Scientist: The binder covers a patch of RuvC, the bacterial crossover junction endodeoxyribonuclease, where an acidic helix lies beside strands bearing nonpolar side chains.

The target sequence is: MRILGIDPGLAIVGWAIVDFDKDLNPTPVDYGAIITDKELNISTRLKEIYEDMHEIVEKFEPEACGVETLLFYNNAKTAISVGEARGVVLLVLEEYGLPIHDFTPLQVKDAVTGYGKADKKQVQENVKRFCNLESIPKPDDAADALAVAIATSRLV

The starting design, a 79-residue minibinder, is: SEEEKVAAKALVAVENADTPEKREKAVELFNELLKLVRKSGDKGAIKKGMALIEYLESKYGHYGQAEMVKWKLRRLYNQ

Here is the predicted structure of the unmutated complex.
């Protein structure tokens, strides 16, 4: 089963396409980050996310998707911009009729490490190990997206 | 032109991109070229940028961050 995982944000959207066998062993197909230009106005940045999301879904044809849900941010401006980017991501996924699974950061951490209070480095190291990666991806938002895909596999 | 200067730097970076850090540097230059051609609309420079990314892929295989810049260049080329 092929799953798309998303770590949303305006400046950076982490994405990962992962194939899972019947025993839930992950095989990463591709992963990366949508990076938007800070010099562009927000509508142009959101359009870029929209277009790259279409490229990803059309190229890889995932069967289901997981998206990290907003929980709490220390900065209201950051919370708003992440919500706007997340809304664009959800719109694209809905246009393709994909099943969408929402996860809190705690749920993602628990799925990957067995411990919901795991720190970011623990999650990234487990993703690297499960996916047999050479190194933690840069930007590391792609590793977060891989973690979301793993979490989603537990619900299929 | 400034596009030509950045493209020349990108070619050198691609030739030497045998580590992950060097491939990241090549992608930085692809993004700088993207910013320039977004303003100029120079279709020759856009096509050169796509060719440089294909060259990186031919030498070192698939690199997702470079492919994503190629998607953006292709969309600009088709406008």
């Amino acid at each position: 089963m092929r799953i798309l995982g998303i770590d949303p944000g305006l400046a950076i959207v982490g994405w990962a396409i992962v194939d899972f066998d019947k025993d839930l062993n992950p095989t990463p197909v591709d992963y990366g980050a949508i990076i938007t230009d800070k010099e562009l106005n927000i509508s142009t940045r959101l359009k870029e996310i929209y277009e790259d999301m279409h490229e990803i879904v059309e190229k890889f044809e995932p069967e289901a998707c997981g998206v990290e849900t907003l929980l709490f941010y220390n900065n209201a401006k950051t919370a708003i911009s992440v919500g706007e980017a997340r809304g664009v991501v959800l719109l694209v996924l809905e246009e393709y009729g994909l099943p969408i699974h929402d996860f809190t950061p705690l749920q993602v951490k628990d799925a990957v490490t067995g411990y919901g209070k795991a720190d970011k480095k623990q999650v990234q190291e487990n993703v690297k190990r499960f996916c047999n990666l050479e190194s933690i991806p840069k930007p590391d938002d792609a590793a977060d997206a891989l973690a979301v895909a793993i979490a989603t596999s537990r619900l299929v | 032109s400034e596009e030509e200067k950045v493209a020349a730097k990108a070619l050198v970076a691609v030739e030497n991109a045998d580590t992950p850090e060097k491939r990241e540097k090549a992608v930085e230059l692809f993004n700088e070229l993207l910013k320039l051609v977004r303003k100029s609309g120079d279709k020759g420079a856009i096509k050169k940028g796509m060719a440089l990314i294909e060259y990186l892929e031919s030498k070192y295989g698939h690199y997702g961050q470079a492919e994503m810049v190629k998607w953006k260049l292709r969309r600009l080329y088709n406008q």

How do they meet?

Colleague: Mostly through the binder's fourth helix, which lies across the target's W15, A33 and I34 and the helix running through E48 to K59. All structures here are computed, and each effect comes from a model's rating of the predicted interface, not from a measurement.

Scientist: Each design makes its swaps on the best binder so far and is compared with it. What happens with R74L and R75K, in the fourth helix?

Colleague: The pair is predicted to destabilize the complex greatly. The binder's R74 originally forms a salt bridge with the target's E55, while R75 bridges to the target's E51, D52 and E55. The variant has no reliable placement. Leucine removes a charge and lysine offers fewer hydrogen-bonding groups than arginine, but their effects can't be separated.

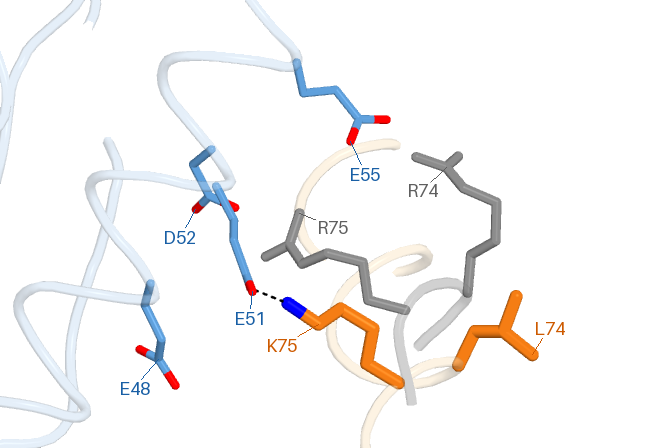
R74L and R75K near E48, E51, D52 and E55, with old side chains gray, new ones orange and target residues blue. These views use one predicted model apiece and draw its polar contacts as dashes; the text counts only contacts that most of the models share.

Scientist: And Q65V, near the start of that helix?

Colleague: A large destabilization is predicted. The binder's glutamine hydrogen-bonds to the backbone of the target's A33, and with valine the model can't settle on a bound arrangement. Valine is shorter and has no polar side-chain group, so losing that bond is a likely cause.

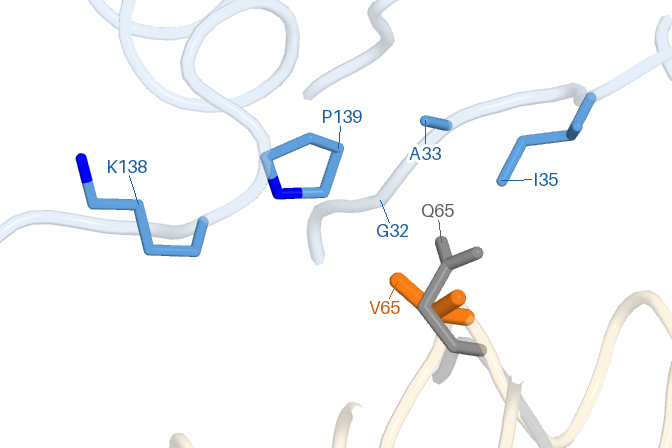
Q65V with the target's G32, A33, I35 and K138.

Scientist: What about A45Y, in the third helix?

Colleague: Predicted stability is essentially unchanged. Neither alanine nor tyrosine keeps up a contact with the target, so the ring apparently has nothing there to engage. We keep the starting design.

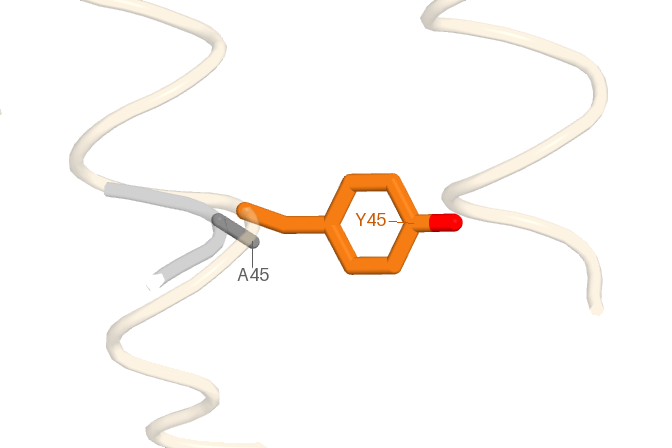
A45Y, with no target residue close enough to draw.

Scientist: Suppose we combine R38F in the second helix with E67K in the fourth.

Colleague: That is predicted to destabilize the complex severely. The binder's R38 rests against the target's L40 and pairs with E48. Its E67 sits near the target's like-charged D30 but forms a salt bridge with K59. No dependable structure emerges for the variant. Lysine might suit D30 yet repel K59, and phenylalanine can't pair with an acid, so either swap could be responsible.

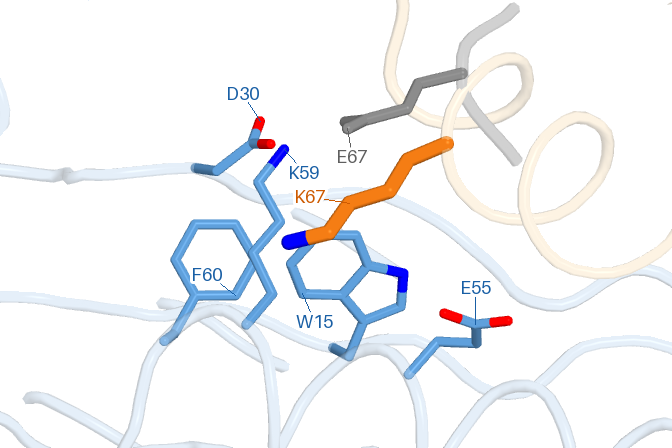
E67K laid onto the earlier design's pose, with the target's W15, D30, E55 and K59.

Scientist: How does Y63N fare, in the loop before the fourth helix?

Colleague: It leaves the predicted stability about where it was. Neither residue touches the target consistently, which probably explains why the ring is dispensable. The swap isn't kept.

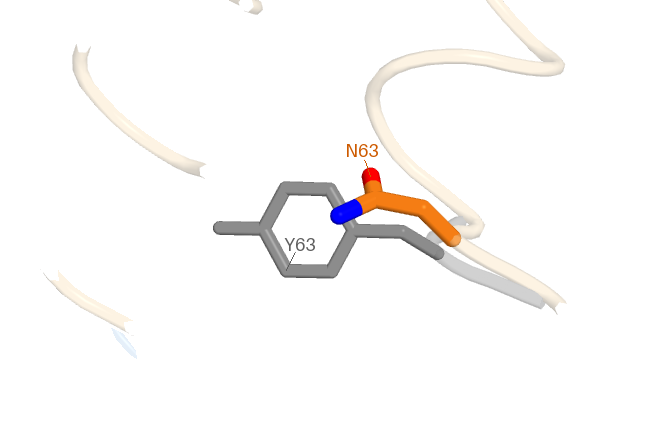
Y63N, with no target residue near enough to be shown.

Scientist: And V12E, in the first helix?

Colleague: The prediction shows no real change. This position has no lasting target contact before or after, so the new charge presumably lies too far from the acidic patch to matter. The starting design remains the best so far.

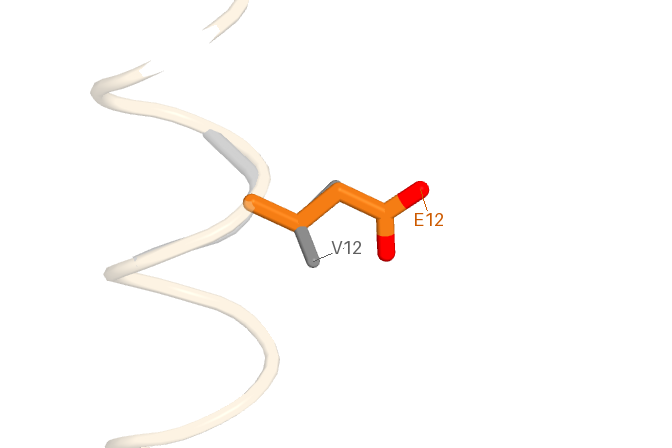
V12E, with no target residue within drawing range.

Scientist: What if R74A accompanies R75K?

Colleague: Those swaps are predicted to destabilize the complex sharply. The arginines' salt bridges to the target's acidic helix give way to an uncertain placement. Alanine and leucine at binder position 74 give the same outcome, but both designs remove its charge and contain R75K, so neither isolates a cause.

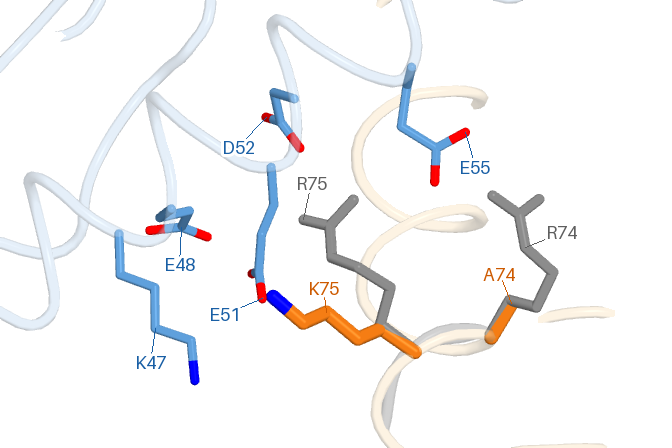
R74A and R75K laid onto the earlier design's pose, with the target's E48, E51, D52 and E55.

Scientist: Now take A45Y together with G64S, at the start of the fourth helix.

Colleague: This design is predicted to stabilize the complex greatly. The binder's glycine only grazes the target's D30, whereas serine nestles against W15 and hydrogen-bonds to the backbone of Y31. The binder's K35 also gains contact with the target's D37, while Y45 still has no steady partner.

Since A45Y alone makes little difference, G64S is the likely source, although it isn't tested alone. A small hydroxyl side chain seems well suited to reaching the target's backbone here. Both swaps carry forward in the best design so far.

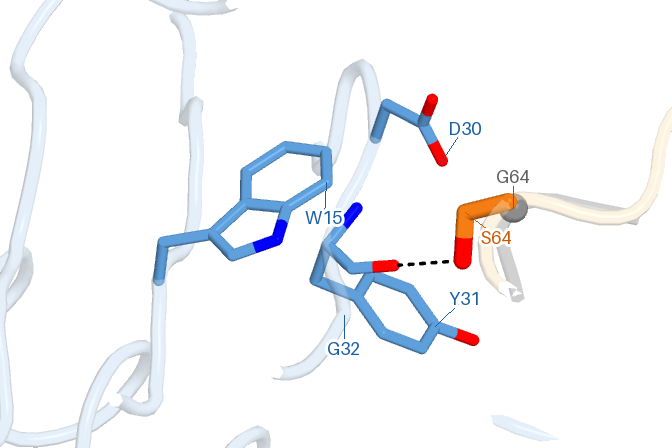
G64S with the target's W15, D30, Y31 and G32.

Scientist: From there, what does W71R do, midway along the fourth helix?

Colleague: It is predicted to destabilize the complex substantially. The binder's tryptophan lies against the target's E55 and I56, and the arginine variant can't be placed with confidence. A positive charge might seem apt among these acids, but this spot appears to need a broad ring covering nonpolar surface.

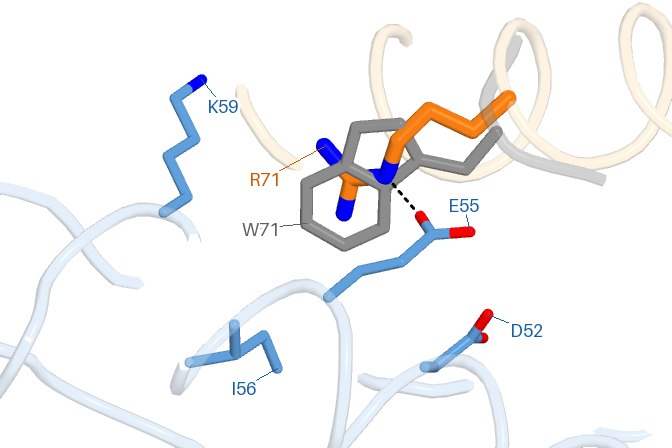
W71R with the target's D52, E55, I56 and K59.

Scientist: What about K72E with R74S?

Colleague: Together they bring a large predicted destabilization. Beforehand, the binder's K72 pairs with the target's D52, and its R74 with E55. Afterward, the binding geometry is unresolved. Glutamate would face a like charge and serine can't form a salt bridge, though each one's share is unknown.

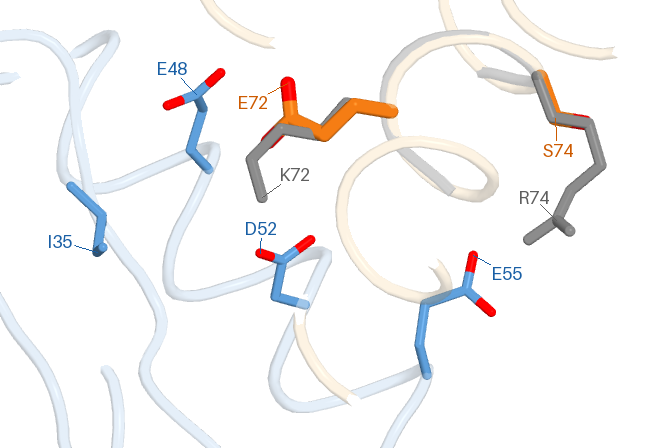
K72E and R74S laid onto the earlier design's pose, with the target's I35, E48, D52 and E55.

Scientist: How does Q65I compare?

Colleague: The complex is predicted to be far less stable. The binder's Q65 touches the target's A33 and hydrogen-bonds to its backbone, while isoleucine yields no trustworthy pose. As with valine, a branched nonpolar side chain can't supply that bond, and both are also less comfortable in a helix than glutamine.

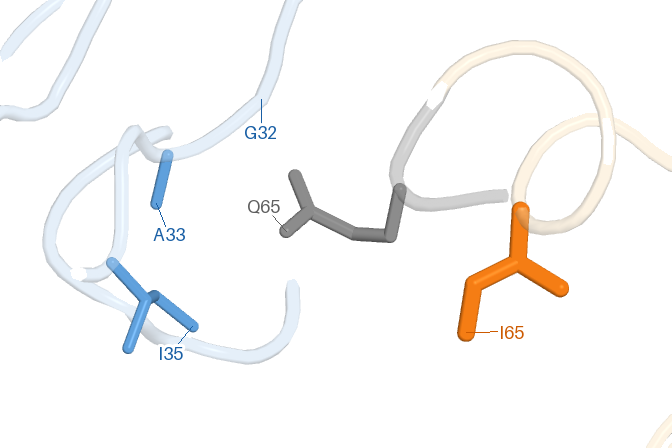
Q65I laid onto the earlier design's pose, with the target's G32, A33 and I35.

Scientist: And K72T by itself?

Colleague: Threonine is predicted to destabilize the complex heavily. The binder's lysine reaches the target's D52, but the model finds no convincing fit with this short, neutral replacement. That suggests the position needs reach, positive charge or both.

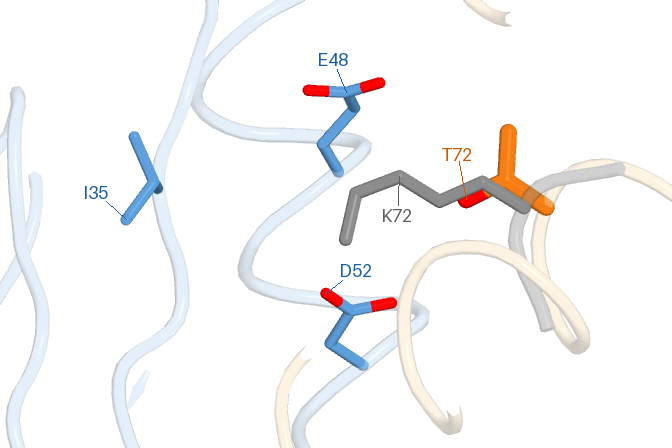
K72T laid onto the earlier design's pose, with the target's I35, E48 and D52.

Scientist: What does K72R give?

Colleague: It is predicted to stabilize the complex. Arginine retains the salt bridge to the target's D52, adds a hydrogen bond to the backbone of I35 and leans against E48. Its branched, charged tip can apparently serve an acid and a backbone group at once. The binder's K35 loses its contact with the target's D37, but this becomes the best design so far.

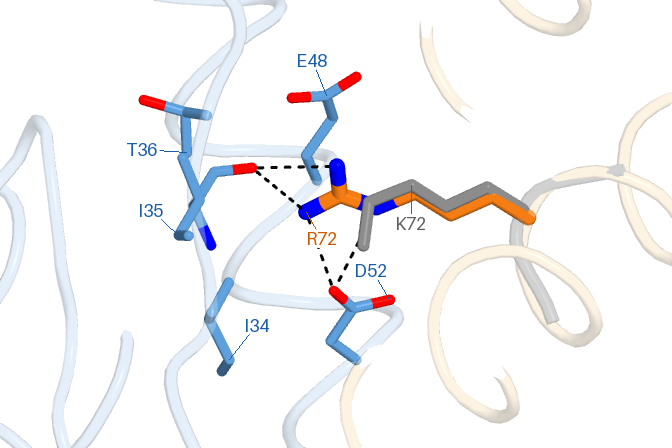
K72R with the target's I34, I35, T36, E48 and D52.

Scientist: Next, R38K with R74N?

Colleague: The predicted stability hardly moves. The binder's K38 preserves the salt bridge to the target's E48. Its N74 gives up the bridge to the target's E55, while its E67 gains packing against K59. So R74 is dispensable in this setting, which hints that its partner swaps matter in the earlier losses. Neither swap is retained.

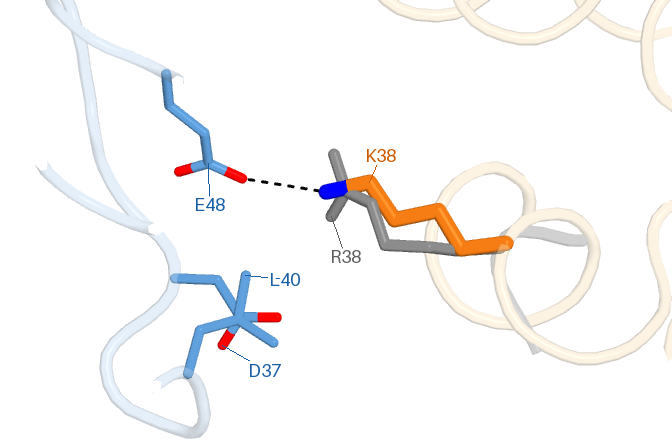
R38K with the target's D37, L40 and E48.

Scientist: What about R75H alone?

Colleague: A major destabilization of the complex is predicted. The binder's arginine spans the target's E51, D52 and E55, and the histidine design has no well-defined bound position. Histidine is shorter and mostly uncharged at neutral pH, so it probably can't hold that acidic cluster. This time the effect belongs to position 75 alone.

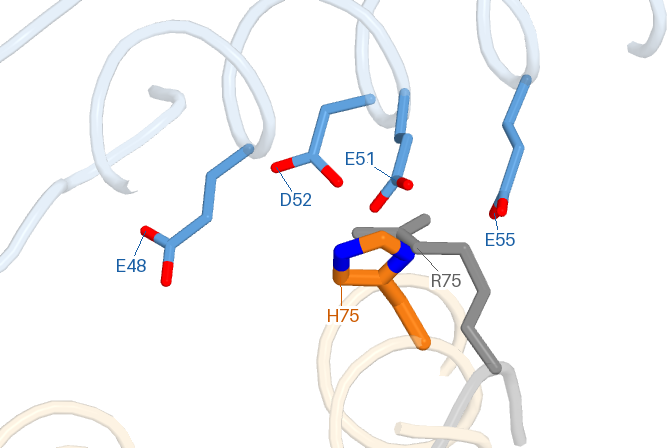
R75H with the target's E48, E51, D52 and E55.

Scientist: And M68R, also in the fourth helix, with R75S?

Colleague: The combination is predicted to destabilize the complex strongly. The binder's M68 fits against the target's W15, A33 and I34, and its R75 holds the acidic cluster. The variant's placement is unreliable. A charge on that nonpolar patch could be costly, but losing R75 might suffice.

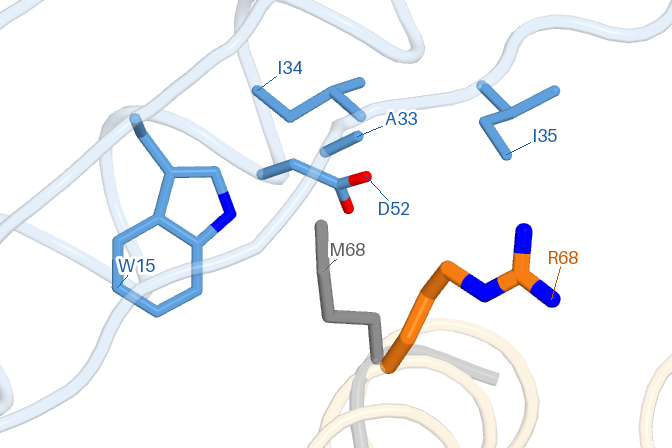
M68R laid onto the earlier design's pose, with the target's W15, A33, I34, I35 and D52.

Scientist: How do W71Y and R72Y do together?

Colleague: They are predicted to leave the complex much less stable. The binder's W71 covers the target's E55 and I56, and its R72 engages I35, E48 and D52. With tyrosines, no clear arrangement appears. One swap shrinks the ring and the other removes a charge, so we can't tell whether Y71 alone would be tolerated.

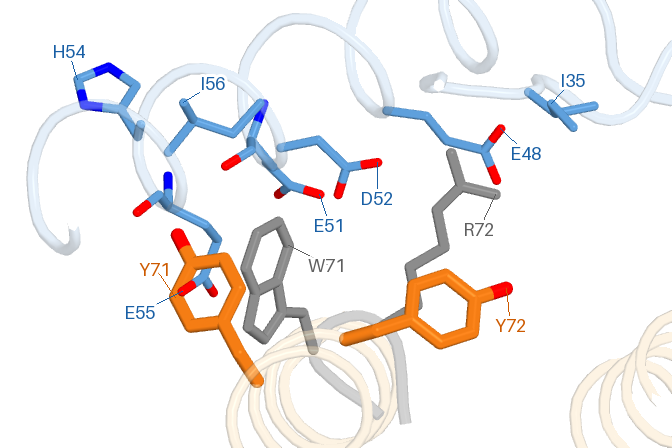
W71Y and R72Y laid onto the earlier design's pose, with the target's I35, E48, D52, E55 and I56.

Scientist: What happens with M68L and R75Y?

Colleague: These swaps are predicted to destabilize the complex by a wide margin. The model can't position the variant, so it's unclear whether leucine inherits methionine's packing on the target's W15, A33 and I34. Tyrosine can't replace the salt bridges of the binder's R75, which could explain the result without implicating leucine.

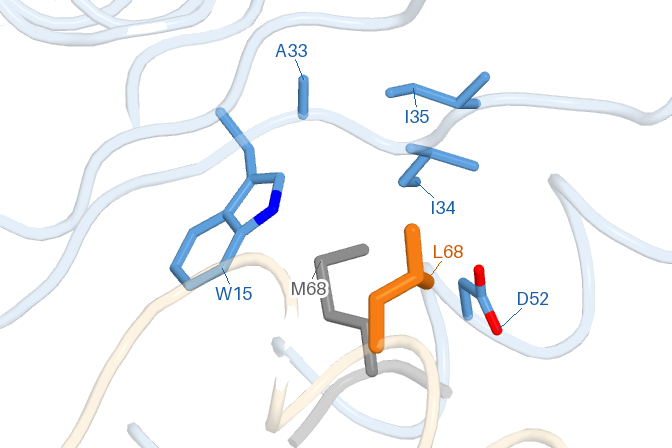
M68L laid onto the earlier design's pose, with the target's W15, A33, I34, I35 and D52.

Scientist: Which design comes out best overall?

Colleague: The one carrying A45Y, G64S and K72R. It has a confidently modelled interface and is predicted to form a much more stable complex than the starting design.

Its sequence is: SEEEKVAAKALVAVENADTPEKREKAVELFNELLKLVRKSGDKGYIKKGMALIEYLESKYGHYSQAEMVKWRLRRLYNQ

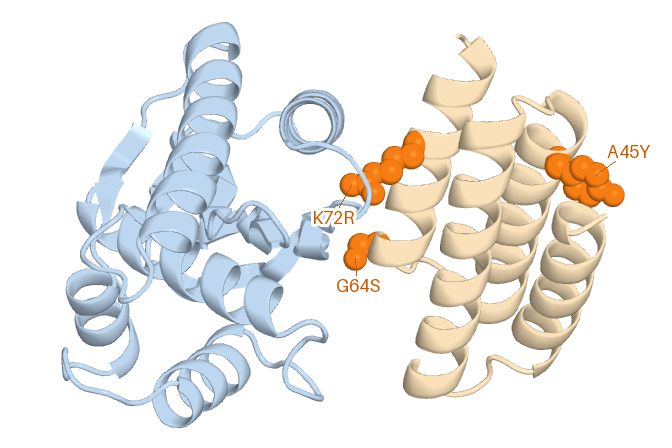
The final complex, with the target pale blue, the binder pale orange and side chains that differ from the start as orange spheres.

Scientist: So what does this target want from a binder?

Colleague: The predictions favor a helix that combines backbone hydrogen bonds, nonpolar packing and well-placed positive charges. Along the target's strands, they favor serine at binder position 64 for the Y31 backbone and glutamine at 65 for the A33 backbone. The binder's W71 covers the target's I56, and its M68 covers W15, A33 and I34, though methionine is never replaced alone.

Facing the acidic helix, they favor arginine at binder position 72, for the target's D52 and I35 backbone, and at 75, for E51, D52 and E55. Around the edge, the binder's H62 meets the target's D30 and its E67 pairs with K59. Lysine at binder position 38 and asparagine at 74 are tolerated together, while 12, 45 and 63 appear permissive.

The predictions argue against branched nonpolar residues at binder position 65, short or neutral ones at 72, and giving up arginine at 75. They also argue against trading W71 for a charge, however acidic its surroundings.